# Mutations in an antibody Fv designed against the bleomycin resistance protein

The target was the bacterial bleomycin resistance protein: MTMIELIKATPAFPVREIDKAVQFYKDKFGFDCRHKEDTFAILVRGNIELHLWASCNYSWKWKSIFLFLKPISSGAESFLAGTHSCRIEVKGVEELYKELKEKEVLHNEKTEIESTYYGTREFAALDLYGNLLSFYENV

The starting Fv, numbered sequentially along each chain, was: VH: QVQLVQSGAEVKKPGASVKVSCKASGYTFTSSLAHWVRQAPGQGLEWMGRIDPLEGTTKYAPRLQDRVTMTRDTSTSTVYMELSSLRSEDTAVYYCARVPSLSKMYWGQGTTVTVSS VL: DVVMTQSPLSLPVTLGQPASISCKSSQSLEDEEGEVYLNWFQQRPGQSPRRLIYWLSDRASGVPDRFSGSGSGTDFTLKISRVEAEDVGVYYCMQFFQRIRTFGQGTRLEIK

Predicted complex (target, then binder):
Amino acid sequence: MTMIELIKATPAFPVREIDKAVQFYKDKFGFDCRHKEDTFAILVRGNIELHLWASCNYSWKWKSIFLFLKPISSGAESFLAGTHSCRIEVKGVEELYKELKEKEVLHNEKTEIESTYYGTREFAALDLYGNLLSFYENV
Amino acid sequence: QVQLVQSGAEVKKPGASVKVSCKASGYTFTSSLAHWVRQAPGQGLEWMGRIDPLEGTTKYAPRLQDRVTMTRDTSTSTVYMELSSLRSEDTAVYYCARVPSLSKMYWGQGTTVTVSS
Amino acid sequence: DVVMTQSPLSLPVTLGQPASISCKSSQSLEDEEGEVYLNWFQQRPGQSPRRLIYWLSDRASGVPDRFSGSGSGTDFTLKISRVEAEDVGVYYCMQFFQRIRTFGQGTRLEIK
């Protein structure tokens, strides 16, 4: 009998231009590119893997009409760039906050590290298109 | 090793412009912001602004915003600061500064700009 | 803009004695989690500035442990526990709470 075990989930982010996004994630967030194509990339840092999908900037009303009439064949074509988020567990979240504040990629210029009622310290950062990365550490 | 090398001294007349360069080596040019700080003779430090070499975006000190322009050239790993409508009070040493890692900050050697008639 | 005010502007000290430099901001540099957005810089005669302290109290790489930073809210202090001859120069505080940076006017440290 084969046991069912869910191993991990991999976030997928819609971006406009793959090459620019890969460079941004490398220079600002320290990700390495494991695989890159014209419309897709795989980024890794430590135990974290992210997927980038090329997306369209046209009005999603027109895009959703056409997508309704046919099967979705690619995740990137279904989403506007910069519309996704994920949470990333970190060791050393305060040091990461200070590094990303220096690089000015926090959610906004008033973004502060916060202690939450559910036992984390955390902050949010944005990529070049507005995808949100929430970094947190359990305390 | 990280180095920031700036262009040479400049002598300008009032009303002219000056463009100072700062070339980075020893780290990934686009991985940190580039700040410009100036110091008039016998005076303190004044932050002028910064440029993000990756995106080309800028933020300027409000006092200088209508006269300062910062640009970069990624192919030569160089950032530029241009100050227009020069006045005698713009006579200063101009520094570039960068923070490639949290504990380490690097400064250029400084560029003396003298504004005199 | 956030105004940074240093005192004293000139600080003569005897070698081996402690020194203390005050910096005050026109608005709080401390967030709700207690992080303070303040750096300290040193400029030796004839040299480019260098960062001594970042984020209120963290020493930059290569800075000796006789330098320490402390403070809260709008009041901050740089201390040198035992002044050495190489400490001669001008010291600046700088706020970076948001994206605009502002320096204090500087404190010149001299040996008596």

All structures and binding outcomes described here were computed predictions, not measurements.

## 1. VH L54->H

After VH L54->H, the binder showed a predicted loss in affinity relative to the starting design, which remained the parent. In CDR-H2, leucine had rested against target Q23, F24 and K28. Histidine kept the first two contacts but lost K28, and neighbouring VH E55 no longer met target F24. A polar ring probably fitted this helical surface less well than a branched hydrocarbon.

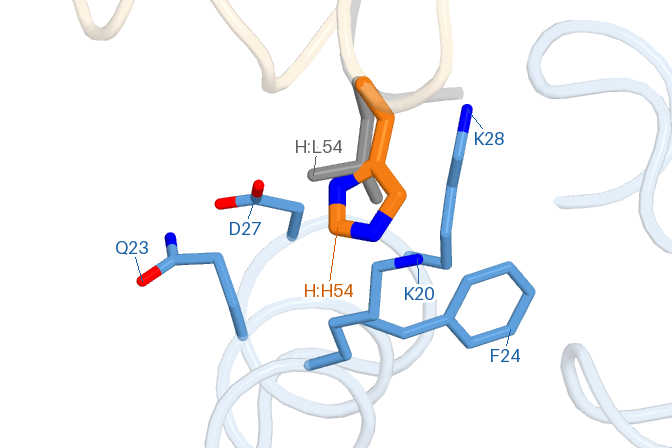
VH L54->H, with the old side chain in gray, the new in orange, and target K20, Q23, F24, D27 and K28 in blue. In every panel, a dashed line is a polar contact in that particular model; the discussion ignores those that don't recur across predictions.

## 2. VL F97->L

VL F97->L seemed to help predicted binding, and this mutant became the parent. Both residues at this CDR-L3 position hydrogen-bonded to target K101 through their backbone, so the direct contact did not explain the gain. Elsewhere, VL E35 acquired contact with target E94 and a salt bridge to target R121. Removing the bulky ring may have let the VL loops settle differently.

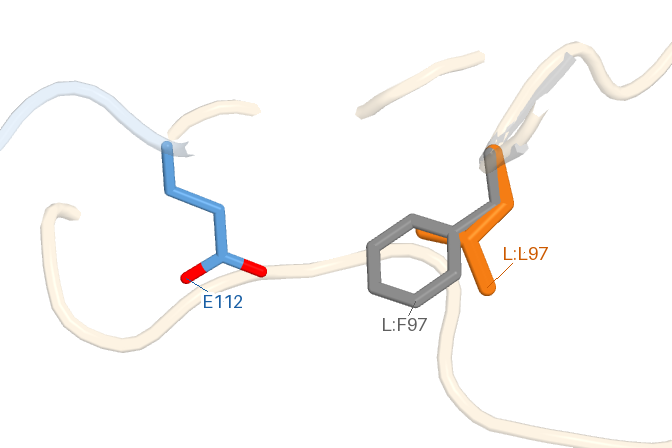
VL F97->L beside target E112.

## 3. VL R99->Y/R101->L

Relative to the parent, VL R99->Y/R101->L made the predicted interaction far weaker, and the pair was discarded. Both CDR-L3 arginines had formed salt bridges with target E104, and VL R99 had also touched target E109. The mutant could not be placed reliably on the target, leaving its contacts unknown. Loss of positive charge around target E104 was a plausible cause, although the two mutations were not separated.

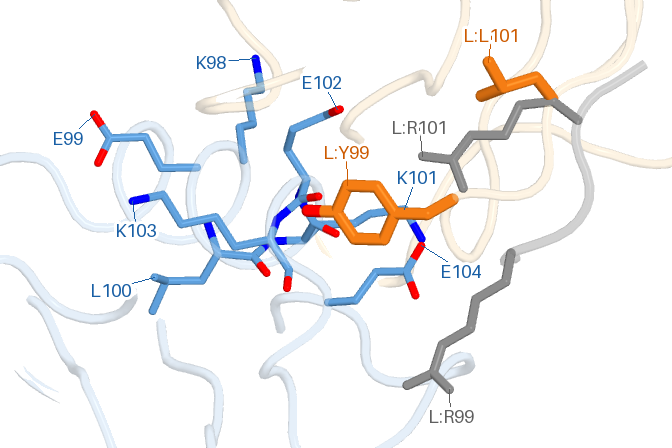
VL R99->Y/R101->L superimposed on the parent's pose, with target K98 through E104.

## 4. VH L33->H

After VH L33->H, computed affinity fell below that of the parent, and leucine was retained. This CDR-H1 residue lay against target E104 in both designs. Histidine added hydrogen bonds to target K28 and the backbone of target K103, and two contacts appeared in VL, but VL E35 lost its hold on target E94 and R121. The new bonds may not have repaid the cost of removing a polar ring from water.

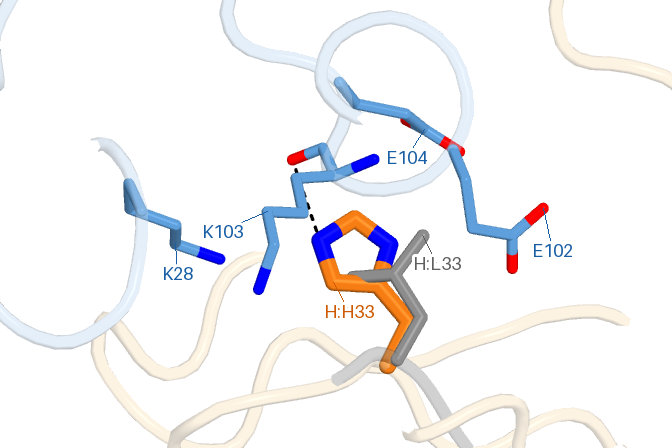
VH L33->H among target K28, E102, K103 and E104.

## 5. VH E55->L

VH E55->L appeared to improve modelled binding and was carried forward. Glutamate and leucine at this CDR-H2 position both leaned on target F24, so the partner stayed the same while the chemistry changed. An aromatic ring offers a carboxylate little compensation for lost water, and leucine probably made a more favourable nonpolar contact. The gain came despite loss of the salt bridge between VL E35 and target R121.

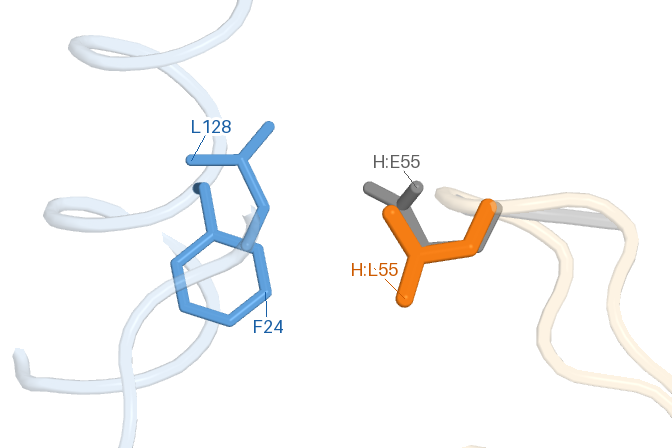
VH E55->L with target F24 and L128.

## 6. VL R101->H

Compared with the parent, VL R101->H weakened the predicted interaction and was not kept. Arginine had paired with target E104, whereas histidine found no consistent partner. Nearby, VL Q98 lost its contacts with target E109 and K110. Being shorter and mostly uncharged at neutral pH, histidine presumably supplied neither the reach nor the charge for the salt bridge. This suggested that losing VL R101 had also contributed to the result in mutant 3.

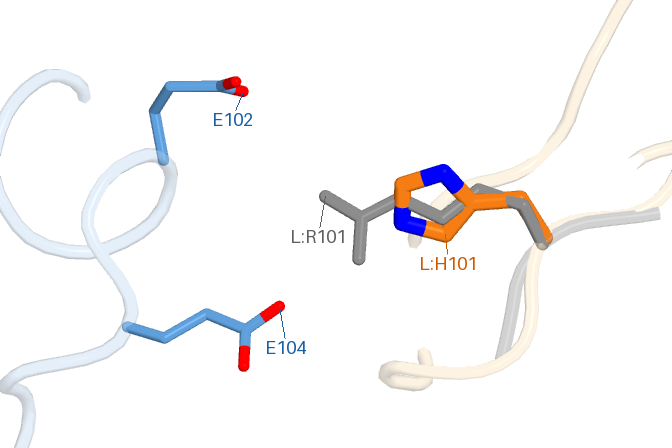
VL R101->H near target E102 and E104.

## 7. VH T28->S/VL E35->L

With VH T28->S/VL E35->L, the binder gained predicted affinity over the parent, and both mutations were retained. VH residue 28 only grazed target D27 in either form. In CDR-L1, VL E35 had formed a salt bridge with target K98 but also pressed against the like-charged target E94. Leucine gave up that bridge and nestled against target E94 and Y97, while VL E33 lost contact with target E114. Relief of repulsion and added nonpolar contact offered a likely explanation, though neither mutation was tested alone.

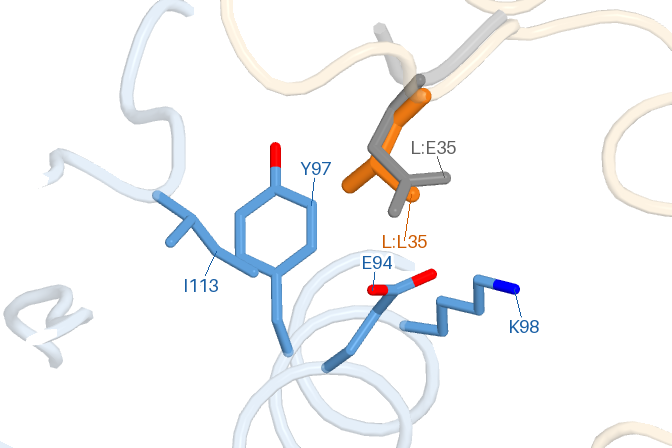
VL E35->L with target E94, Y97, K98 and I113.

## 8. VH V99->K/VL L35->Y

VH V99->K/VL L35->Y seemed to hurt predicted binding, so the parent stood. In CDR-H3, lysine turned valine's simple contact with target E102 into a salt bridge. VL Y35 still met target E94, exchanged Y97 for K98 and I113, and hydrogen-bonded to R121. Other contacts shifted in both directions, with losses including those of VL Y37 with target Y97 and VL F96 with target K101. The larger side chains may have disturbed the surrounding fit, but neither could be singled out.

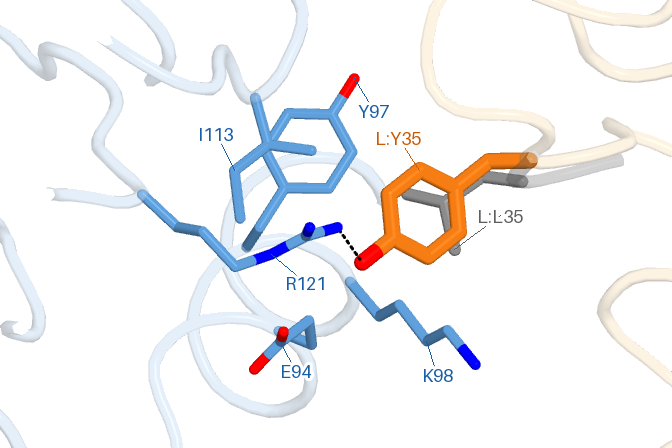
VL L35->Y among target E94, Y97, K98, I113 and R121.

## 9. VL R99->K

Relative to the parent, VL R99->K made the computed interaction neither stronger nor weaker, and it was not adopted. In this parent, arginine touched target E109 and bonded to it through the binder's backbone, but no longer formed a salt bridge with target E104. Lysine preserved both interactions and added a contact with E104, consistent with a conservative exchange of long, basic side chains.

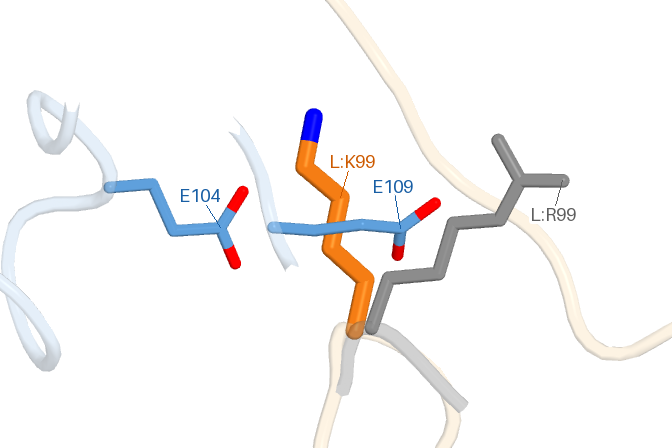
VL R99->K beside target E104 and E109.

## 10. VL D31->G

After VL D31->G, predicted affinity was on a par with that of the parent, which was kept. The CDR-L1 aspartate had lain against another acid, target E112, which glycine scarcely reached. VL E32 gained a backbone hydrogen bond to that residue and VL E33 added contacts with target E114 and S115, while VL Y37 lost its packing against target Y97. Any relief of repulsion may have been offset by lost contact or greater loop flexibility.

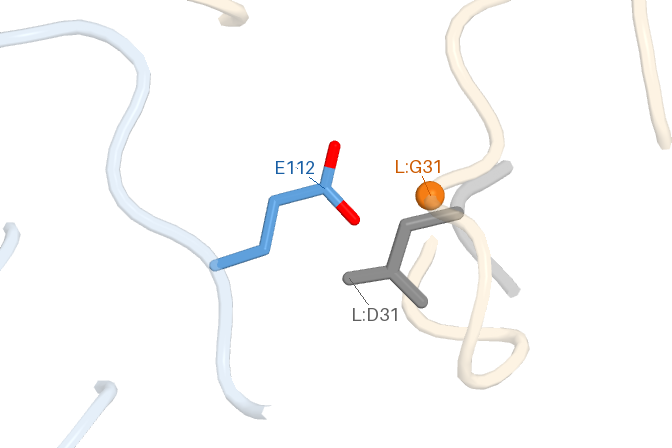
VL D31->G near target E112.

## 11. VL L97->E

VL L97->E seemed not to matter for modelled binding, and leucine stayed. The backbone hydrogen bond to target K101 persisted, and placing glutamate near the acidic target E112 carried no evident net cost. Together with mutant 2, this suggested that the position worked mainly through its backbone, and that shedding phenylalanine had mattered more than acquiring leucine.

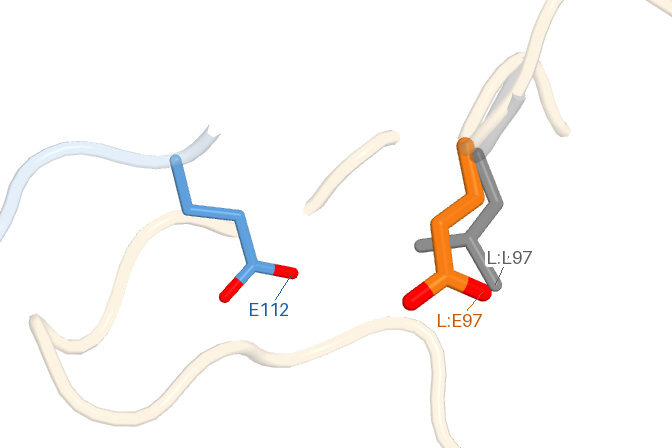
VL L97->E with target E112.

## 12. VH R50->N

Against the parent, VH R50->N left the predicted strength of the interaction about the same and was not carried forward. The CDR-H2 arginine had lain along target E104 in a salt bridge, which asparagine replaced with a hydrogen bond. VL F96 gained a backbone hydrogen bond to target K101, and VH L54 lost contact with target K28. A neutral donor may have sufficed because VL R101 still supplied a countercharge to target E104.

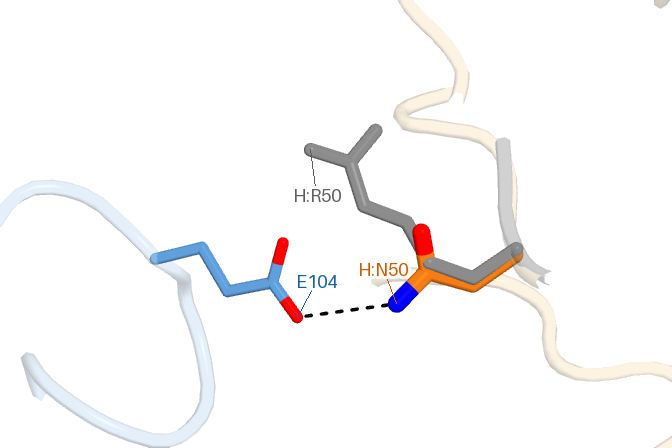
VH R50->N beside target E104.

## 13. VH L102->R/VL W55->D

After VH L102->R/VL W55->D, the binder showed a large predicted loss in affinity relative to the parent, and both mutations were dropped. The CDR-L2 tryptophan had covered target Y97, K98 and K101, whereas aspartate only brushed K98. In CDR-H3, arginine retained leucine's contacts with target K98 and E99 and formed a salt bridge with target E95, but brought positive charge close to K98. The bridge from VL D58 to target K98 was among the other losses. This helix probably favoured nonpolar cover over its tyrosine ring and lysine stems, although each mutation's share remained unresolved.

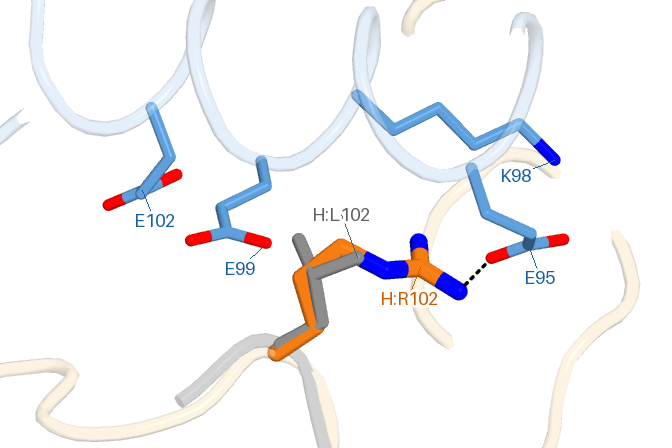
VH L102->R among target E95, K98, E99 and E102.

## 14. VH S31->Q

VH S31->Q appeared to make no difference to predicted binding, leaving the parent in place. Serine at this CDR-H1 position made only glancing contact with target D27 and K103, and the longer glutamine did no more. Neither side chain seemed to contribute much to the interface.

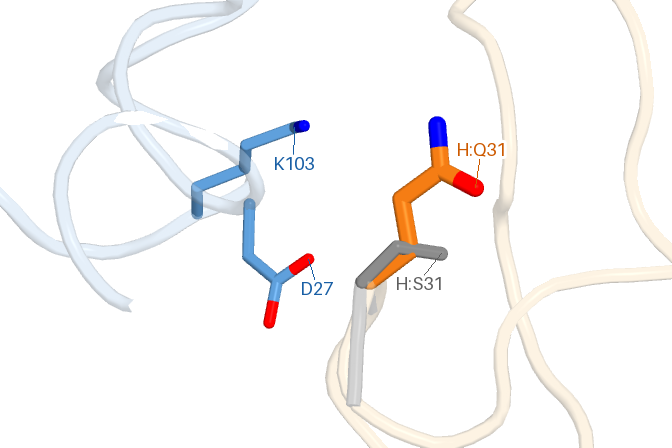
VH S31->Q with target D27 and K103.

## 15. VL Q98->K

Relative to the parent, VL Q98->K neither strengthened nor weakened the modelled interaction, and glutamine was retained. Both CDR-L3 residues rested against target E109 and K110. Lysine introduced a like charge near K110, but the adjacent acid or exposure to water may have softened the repulsion.

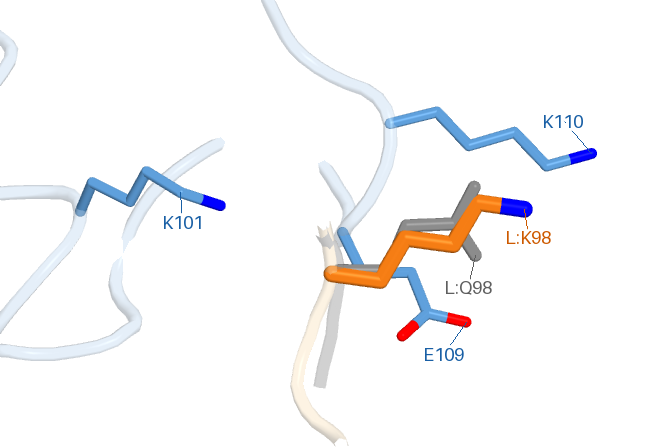
VL Q98->K near target K101, E109 and K110.

## 16. VL R99->A

Following VL R99->A, expected affinity roughly matched that of the parent, which was kept. Arginine's contact and backbone hydrogen bond with target E109 gave way to marginal contact with target E104 and E109. VH K59 formed a new salt bridge to target E109 and may have compensated. The long basic side chain thus appeared dispensable in this parent.

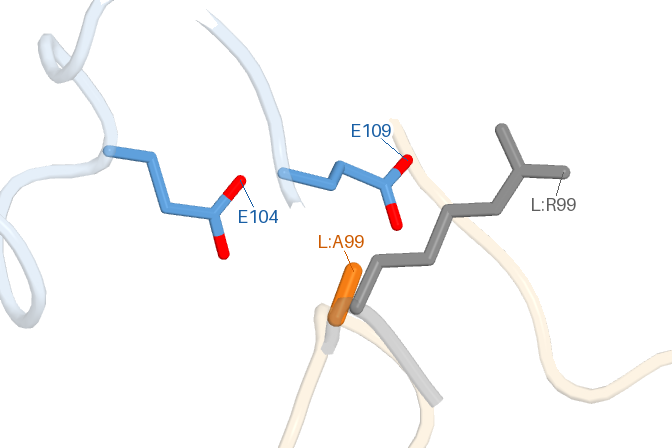
VL R99->A with target E104 and E109.

## The final design and the target's preferences

Mutant 7 was the best design overall, combining VH T28->S/E55->L with VL E35->L/F97->L. It was predicted to bind far better than the starting Fv, and its interface was modelled with confidence.

Its sequence was: VH: QVQLVQSGAEVKKPGASVKVSCKASGYSFTSSLAHWVRQAPGQGLEWMGRIDPLLGTTKYAPRLQDRVTMTRDTSTSTVYMELSSLRSEDTAVYYCARVPSLSKMYWGQGTTVTVSS VL: DVVMTQSPLSLPVTLGQPASISCKSSQSLEDEEGLVYLNWFQQRPGQSPRRLIYWLSDRASGVPDRFSGSGSGTDFTLKISRVEAEDVGVYYCMQFLQRIRTFGQGTRLEIK

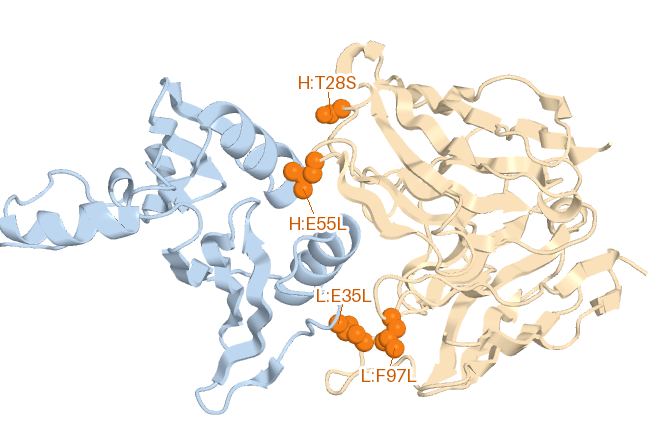
The final complex, with the target in pale blue, the binder in pale orange and side chains differing from the start as orange spheres.

The predictions favoured nonpolar side chains against two helical patches, despite the target's many charges. VH L54 and L55 covered target F24, while VL L35, VL W55 and VH L102 lay along the stretch from target E94 to K101. Evidence for the second patch came only from paired mutations.

At target E104, the predictions favoured a long, positive side chain at VL 101 and leucine over histidine at VH 33, while a neutral hydrogen-bond donor sufficed at VH 50. Further salt bridges joined VH D52 to target K28, VL E33 to target R121 and VL D58 to target K98, although these positions were never varied. VH 31 and VL 31, 98 and 99 tolerated the single mutations tried, and VL 97 accepted leucine or glutamate in place of the less favourable phenylalanine.

Changes to avoid were histidine at VH 33 or 54, removal of VL R101, an acid facing target F24, charged residues replacing both VL W55 and VH L102, and lysine at VH 99 combined with tyrosine at VL 35. Additional hydrogen bonds or salt bridges did not reliably improve predicted binding, which was best served by hydrophobic cover on the helices and an intact charge pair between VL R101 and target E104.